# Side-chain swaps in a minibinder against an IS30-like HTH domain

A binder for this site had to cover exposed leucine, alanine and tryptophan side chains while accommodating the acidic and basic residues around them and a partly polar loop. The site belongs to a transposase IS30-like helix-turn-helix (HTH) domain-containing protein from Bacillota, and the sequence used may be one domain of it.

Target sequence: MRLTGKYRYLTFEDRKKIEAWHLLGDRPVDIAARLSVHHTTIYKELQRGATGALDANQREGYSAELAERRLRESFKRRGKRAPAAQ

Starting minibinder, 90 residues: SEVGRLSRQASRAMRAFGRARRPRDKARKARRALRLLKRLIRALLRKGDRGEATPADERLLKKSVADYARFQFHLARAERRVREERAGNN

This is the structural model for those sequences.
Amino acid sequence: MRLTGKYRYLTFEDRKKIEAWHLLGDRPVDIAARLSVHHTTIYKELQRGATGALDANQREGYSAELAERRLRESFKRRGKRAPAAQ
Amino acid sequence: SEVGRLSRQASRAMRAFGRARRPRDKARKARRALRLLKRLIRALLRKGDRGEATPADERLLKKSVADYARFQFHLARAERRVREERAGNN
């Protein structure tokens, strides 16, 4: 399905859903459709939270908490506060 | 309810895994637990998508995701033990 709406930032709640769907083996394109985001948003998110180990589906694991921590750390490194509505 | 029934079934399957002694039995019980946990997690996510998830459902989702990940590890360990027994290792 082609996205026709606005792109949006992922929330931590979105990341928890991504974590659950990814753990169950769902495809990134289907996850993107459920969250109404472009599929590249999900690919980038899976990289952000990559655990460095394969999961039971033989894919790179994803952690919502790791993704959130890495995002916060990138803001601190650049000396900027994380966006409040994120 | 679907969530209630799946939760009870998944709990029973996880307890059966805990009681099993032989690696082959543990692997079988872990596979059943994973199937039921997957169905439970999908049911909870659908309920959330419909706007019907209660705070209890949200807590159960968090627990069920953790249980699923834990049982993936249990299955991998049990399957390794089965292979070791077939090869004559302990």

All structures and changes in binding came from computation, not experiment. At each step, a script applied one or more swaps to the incumbent, the best design up to that point.

## Helix 3 and its neighbours on helix 2

Step 1 made V65→M in binder helix 3, where valine only grazed target A20 and L23. Much tighter binding was computed for this swap, and the variant became the incumbent. M65 lay against target E19, A20 and L23, and binder L45 gained contact with target A20. The longer, flexible side chain probably reached surface that valine was too short to cover.

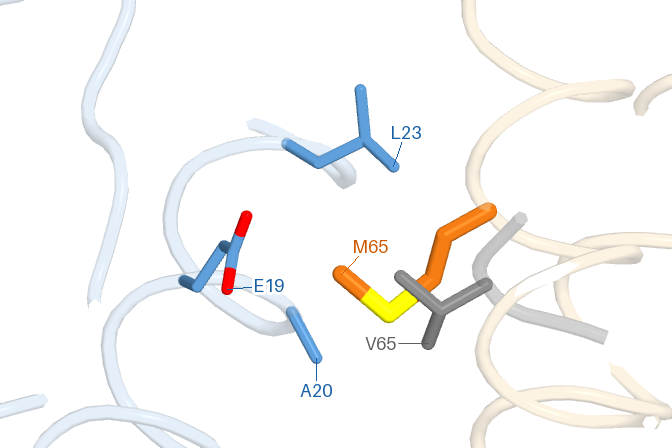
Binder V65→M with target E19, A20 and L23, showing the old side chain in gray, the new one in orange and target residues in blue. In every panel, a dashed line is a polar contact in that particular model; the text follows the consensus of the predictions, so the two can differ.

Step 2 combined K38→W in helix 2 with Q72→M in helix 3. The lysine had rested on target L24, and the glutamine had brushed target L23, A56 and N57. Predicted binding after these swaps was greatly reduced, and both were dropped. The variant could not be placed reliably on the target, so contacts offered no explanation.

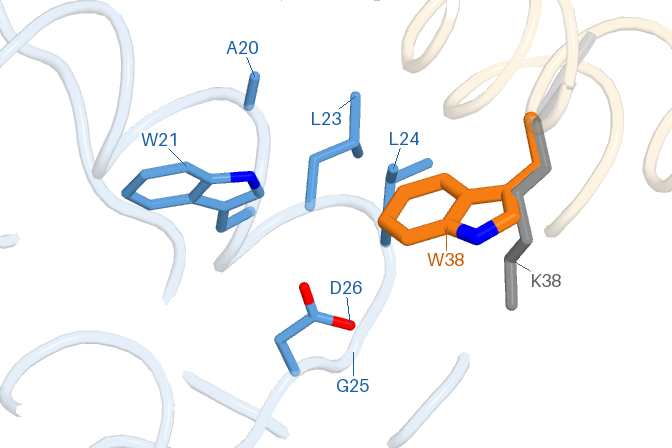
Binder K38→W, overlaid on the incumbent's pose, with target A20, W21, L23, L24, G25 and D26.

Step 3 made Q72→Y alone, replacing the glutamine that skimmed target L23, A56 and N57. The modelled complex was likely far looser than with the incumbent, which was retained. Y72 packed against target A56, so a firmer local contact did not mean a better design. An aromatic ring may have suited this partly polar loop less well than a slimmer amide.

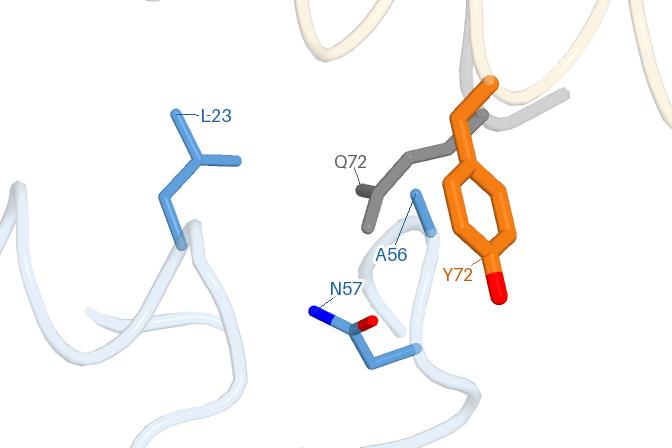
Binder Q72→Y with target L23, A56 and N57.

Step 4 paired D49→E in helix 2 with Y68→F in helix 3. The aspartate had formed a salt bridge with target K17, and the tyrosine had covered target L23 and L24. In the prediction, the variant seemed to bind much less strongly than the incumbent, and it was discarded. F68 still covered both leucines, whereas E49 lost the bridge and only skirted target W21 and R34. The longer acid may have misplaced its charge, although neither swap was tested alone.

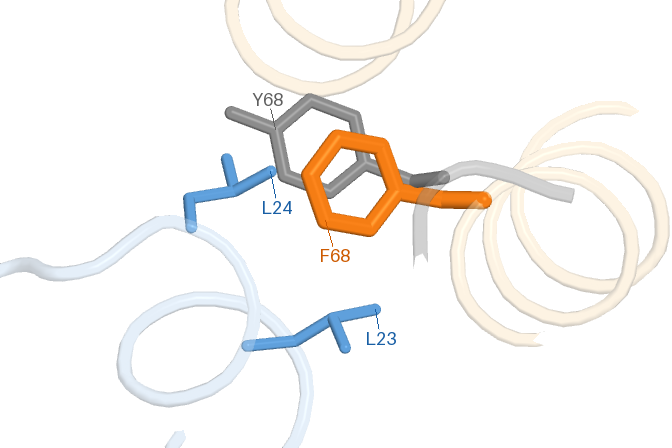
Binder Y68→F with target L23 and L24.

## Along helix 2 and across to helix 3

Step 5 introduced A30→I at a helix 2 position with no persistent target contact. Predicted recognition of the target was about equal to that of the incumbent, which stayed in place. Isoleucine made no lasting contact either, presumably because it lay too far from the site.

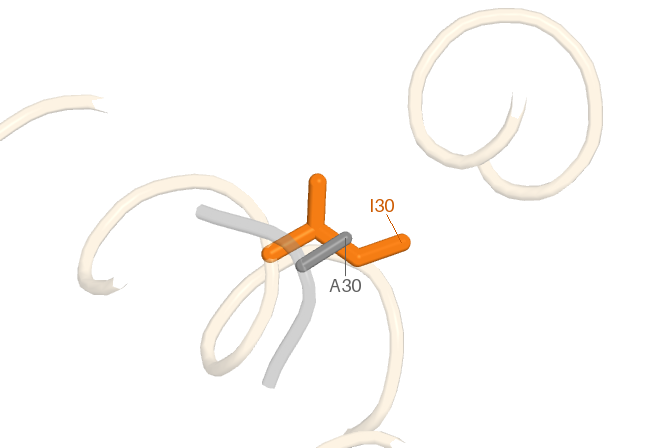
Binder A30→I, with no target residue near enough to draw.

Step 6 joined L45→V in helix 2 to H74→K in helix 3. The leucine had touched target A20 and W21, while the histidine had no steady partner on the target. Tighter binding was computed for the pair, and both swaps joined M65 in the new incumbent. V45 kept the contact with target W21 but not A20, and K74 remained off the interface. A compact valine may have fitted better beside the indole ring, or lysine may have favored the helix; their contributions were not separated.

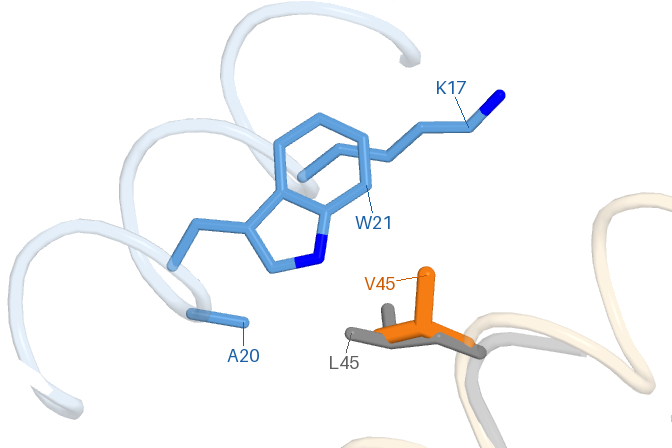
Binder L45→V with target K17, A20 and W21.

## The faces over target W21, L23 and L24

Step 7 made R42→E in helix 2 together with Y68→F. The arginine had lain on target L24 and formed a salt bridge with D26, close to the target's like-charged R34; the tyrosine had covered target L23 and L24. Predicted binding was essentially unchanged, and neither swap was kept. The leucine contacts persisted, and binder D49 gained packing against target K17. Losing the bridge may have been offset by relieving the repulsion from target R34.

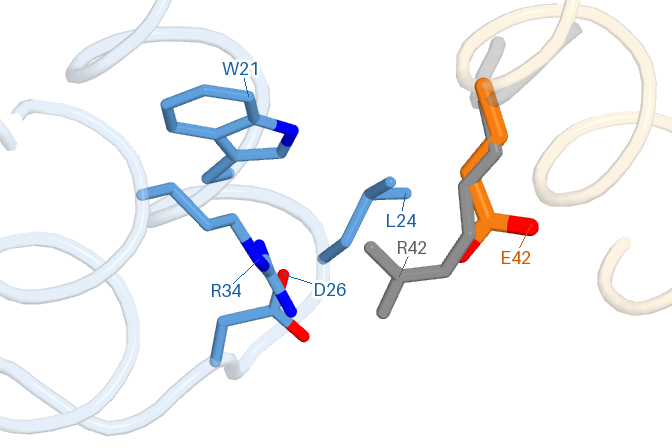
Binder R42→E with target W21, L24, D26 and R34.

Step 8 applied V45→W and Y68→M, where valine had met target W21 and tyrosine had met target L23 and L24. The complex was predicted to be far looser than with the incumbent, and the pair was rejected. No dependable bound arrangement emerged. Crowding by tryptophan and loss of the ring at binder position 68 were both plausible causes.

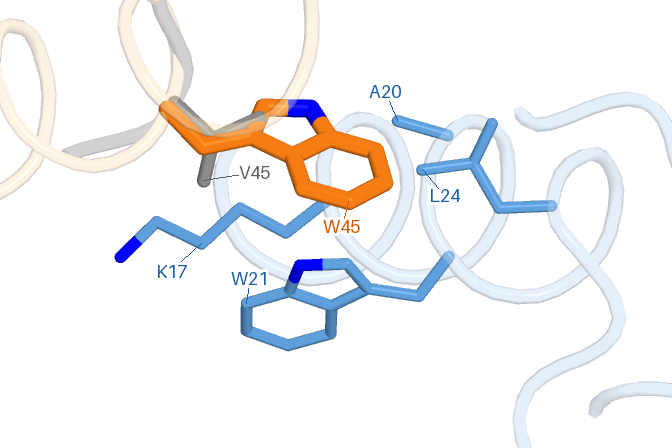
Binder V45→W, overlaid on the incumbent's pose, with target K17, A20, W21 and L24.

Step 9 combined R42→D and V45→F, replacing the arginine that engaged target L24 and D26 and the valine beside target W21. The modelled variant appeared to bind far less strongly than the incumbent and was set aside. Its position on the target was uncertain. Phenylalanine may have been too bulky, or aspartate may have been repelled by target D26.

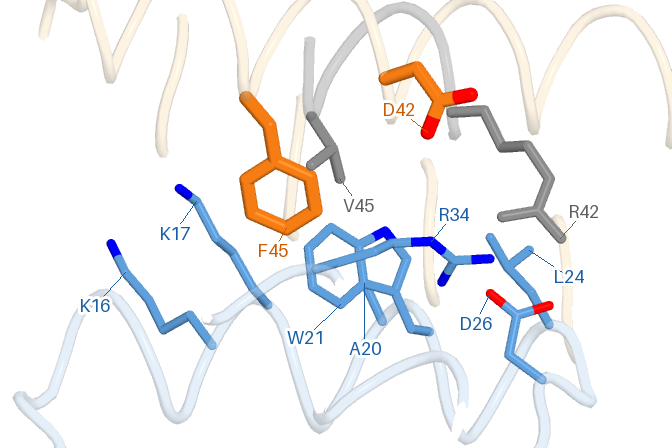
Binder V45→F and R42→D with target K16, K17, A20, W21, L24, D26 and R34.

Step 10 made Y68→V and Q72→M. The tyrosine had spanned target L23 and L24, and the glutamine had lightly touched target L23, D55, A56 and N57. Computed recognition was much poorer than in the incumbent, which was retained. V68 reached only target L23, M72 sat against target A56, and binder F73 lost its hold on target D55 and A56. Together, the swaps probably disturbed how helix 3 lay across the leucines and the loop.

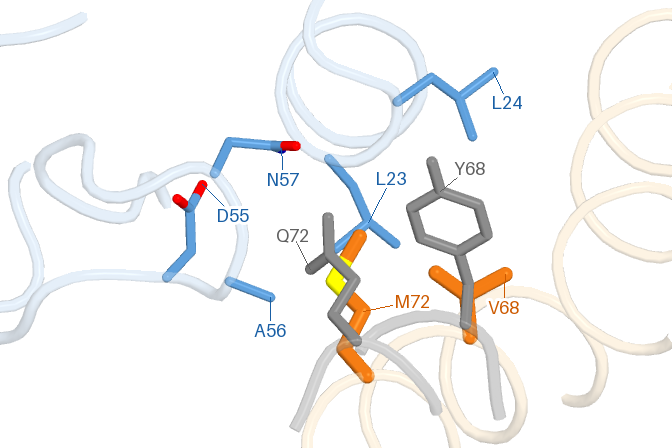
Binder Q72→M and Y68→V with target L23, L24, D55, A56 and N57.

Step 11 made I41→V at a helix 2 position resting on target L24. Binding was computed to be about the same, and isoleucine was kept. Valine still reached that leucine, suggesting that the extra methyl group contributed little.

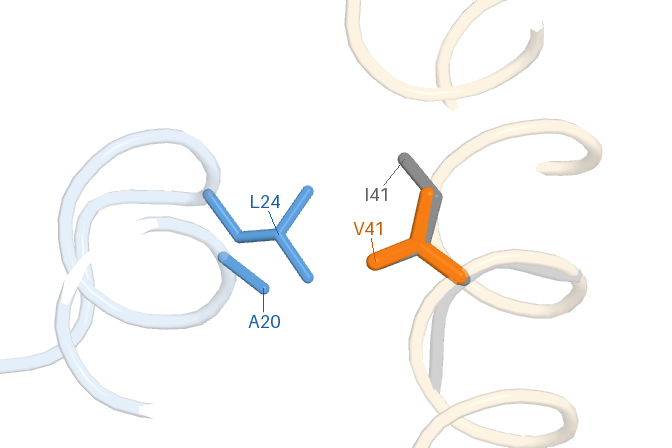
Binder I41→V with target A20 and L24.

Step 12 introduced K38→R, where lysine had also leaned on target L24. Predicted binding after this swap was effectively unchanged, and the incumbent stood. Arginine preserved the packing and added a hydrogen bond to the backbone of target L24. Such a bond may have gained little over the bonds to water that it replaced.

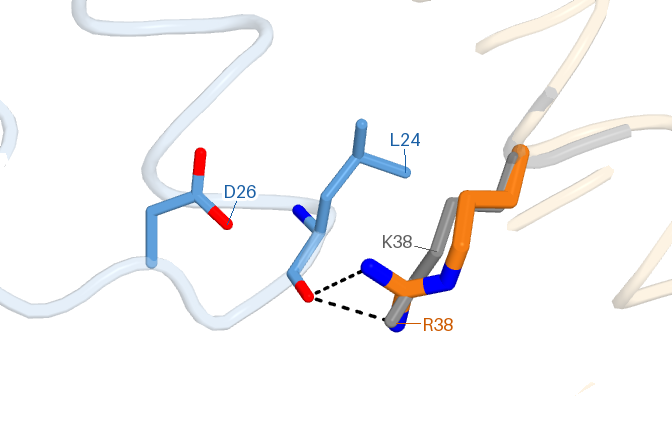
Binder K38→R with target L24 and D26.

## Helix 1 and the contact faces of helices 2 and 3

Step 13 made F17→E in binder helix 1, where phenylalanine had no sustained contact with the target. Modelled recognition roughly matched that of the incumbent, and the swap was not adopted. Glutamate also stayed clear of the target, which probably explained why so large a chemical change mattered so little.

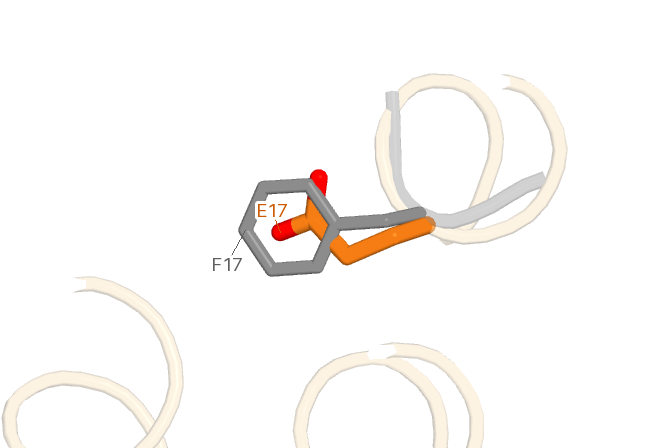
Binder F17→E, with no target residue close enough to show.

Step 14 applied V45→A to the helix 2 residue facing target W21. The computed complex was likely much looser than with the incumbent, so valine remained. No trustworthy placement was obtained, but this single swap showed that the position mattered. Alanine was probably too small to sustain packing against the indole ring.

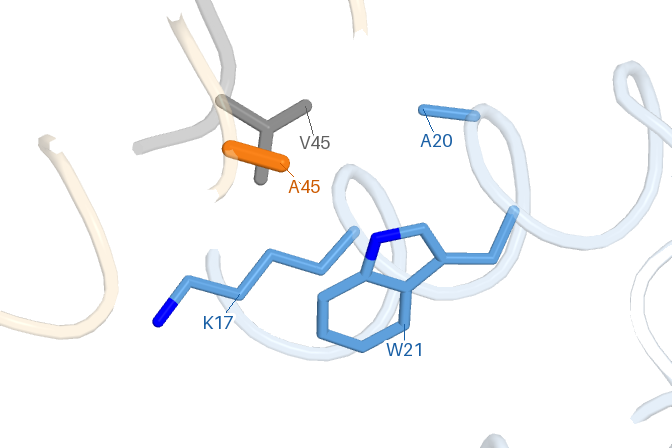
Binder V45→A with target K17, A20 and W21.

Step 15 paired R42→Y with Y68→F. The arginine had engaged target L24 and D26 near R34, and binder Y68 had covered target L23 and L24. In the prediction, the variant seemed to bind about as strongly as the incumbent, and it was not carried forward. Y42 lay against target W21 and L24 and hydrogen-bonded to target D26, while F68 kept both leucine contacts. The new interactions may have roughly replaced the salt bridge.

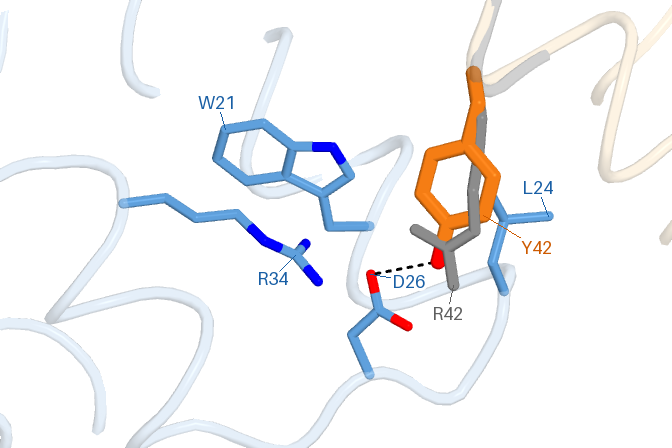
Binder R42→Y with target W21, L24, D26 and R34.

Step 16 combined K38→L with Q72→M. The lysine had rested on target L24, and the glutamine had grazed target L23, D55, A56 and N57. Far weaker binding was computed for the pair, and the incumbent was kept. No reliable complex was available to explain the loss. Every variant lacking Q72 had fared poorly, which cast suspicion on that swap without clearing K38→L.

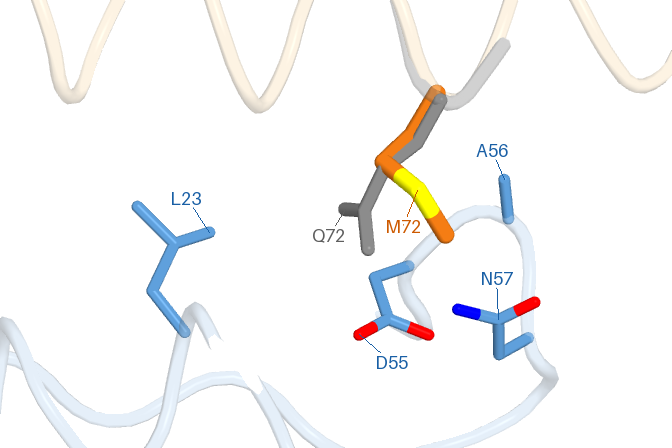
Binder Q72→M, overlaid on the incumbent's pose, with target L23, D55, A56 and N57.

## The whole interface

The best design arose at step 6 and carried V65→M, L45→V and H74→K. It was predicted to bind much more tightly than the starting design, with a confidently modelled interface.

Final sequence: SEVGRLSRQASRAMRAFGRARRPRDKARKARRALRLLKRLIRALVRKGDRGEATPADERLLKKSMADYARFQFKLARAERRVREERAGNN

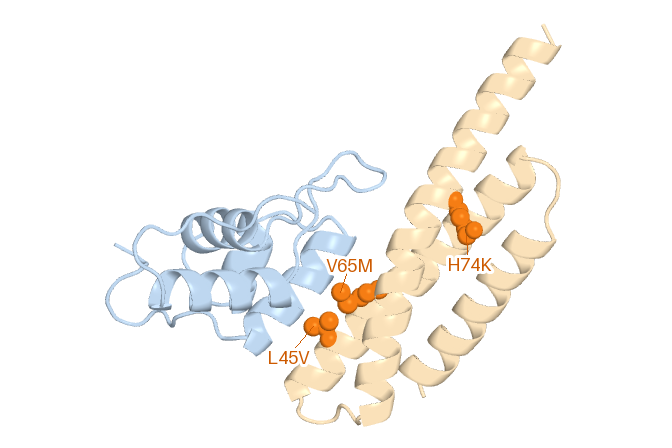
The final complex, with the target in pale blue, the binder in pale orange and side chains that differ from the start as orange spheres.

The predictions favored a closely fitted nonpolar surface. Binder M65 supplied a long, flexible side chain over target E19, A20 and L23, the only gain traced to a single swap. Binder position 45 suited a medium-sized aliphatic residue such as valine against target W21. Position 68 appeared to prefer an aromatic ring across target L23 and L24, although it was never changed alone. Beside target L24, the binder tolerated isoleucine or valine at 41 and lysine or arginine at 38.

Around that patch, the favored design kept D49 paired with target K17, F73 against target D55 and A56, and glutamine at 72 despite its faint contacts. Binder position 42 accepted arginine or, alongside F68, glutamate or tyrosine.

The predictions argued against alanine at binder position 45 and tyrosine at 72. On the weaker evidence of paired swaps, they also disfavored aromatics at 45, methionine at 72, non-aromatic residues at 68, hydrophobic residues at 38, aspartate at 42 and glutamate at 49. Swaps away from the interface, at binder positions 17 and 30, brought no predicted benefit.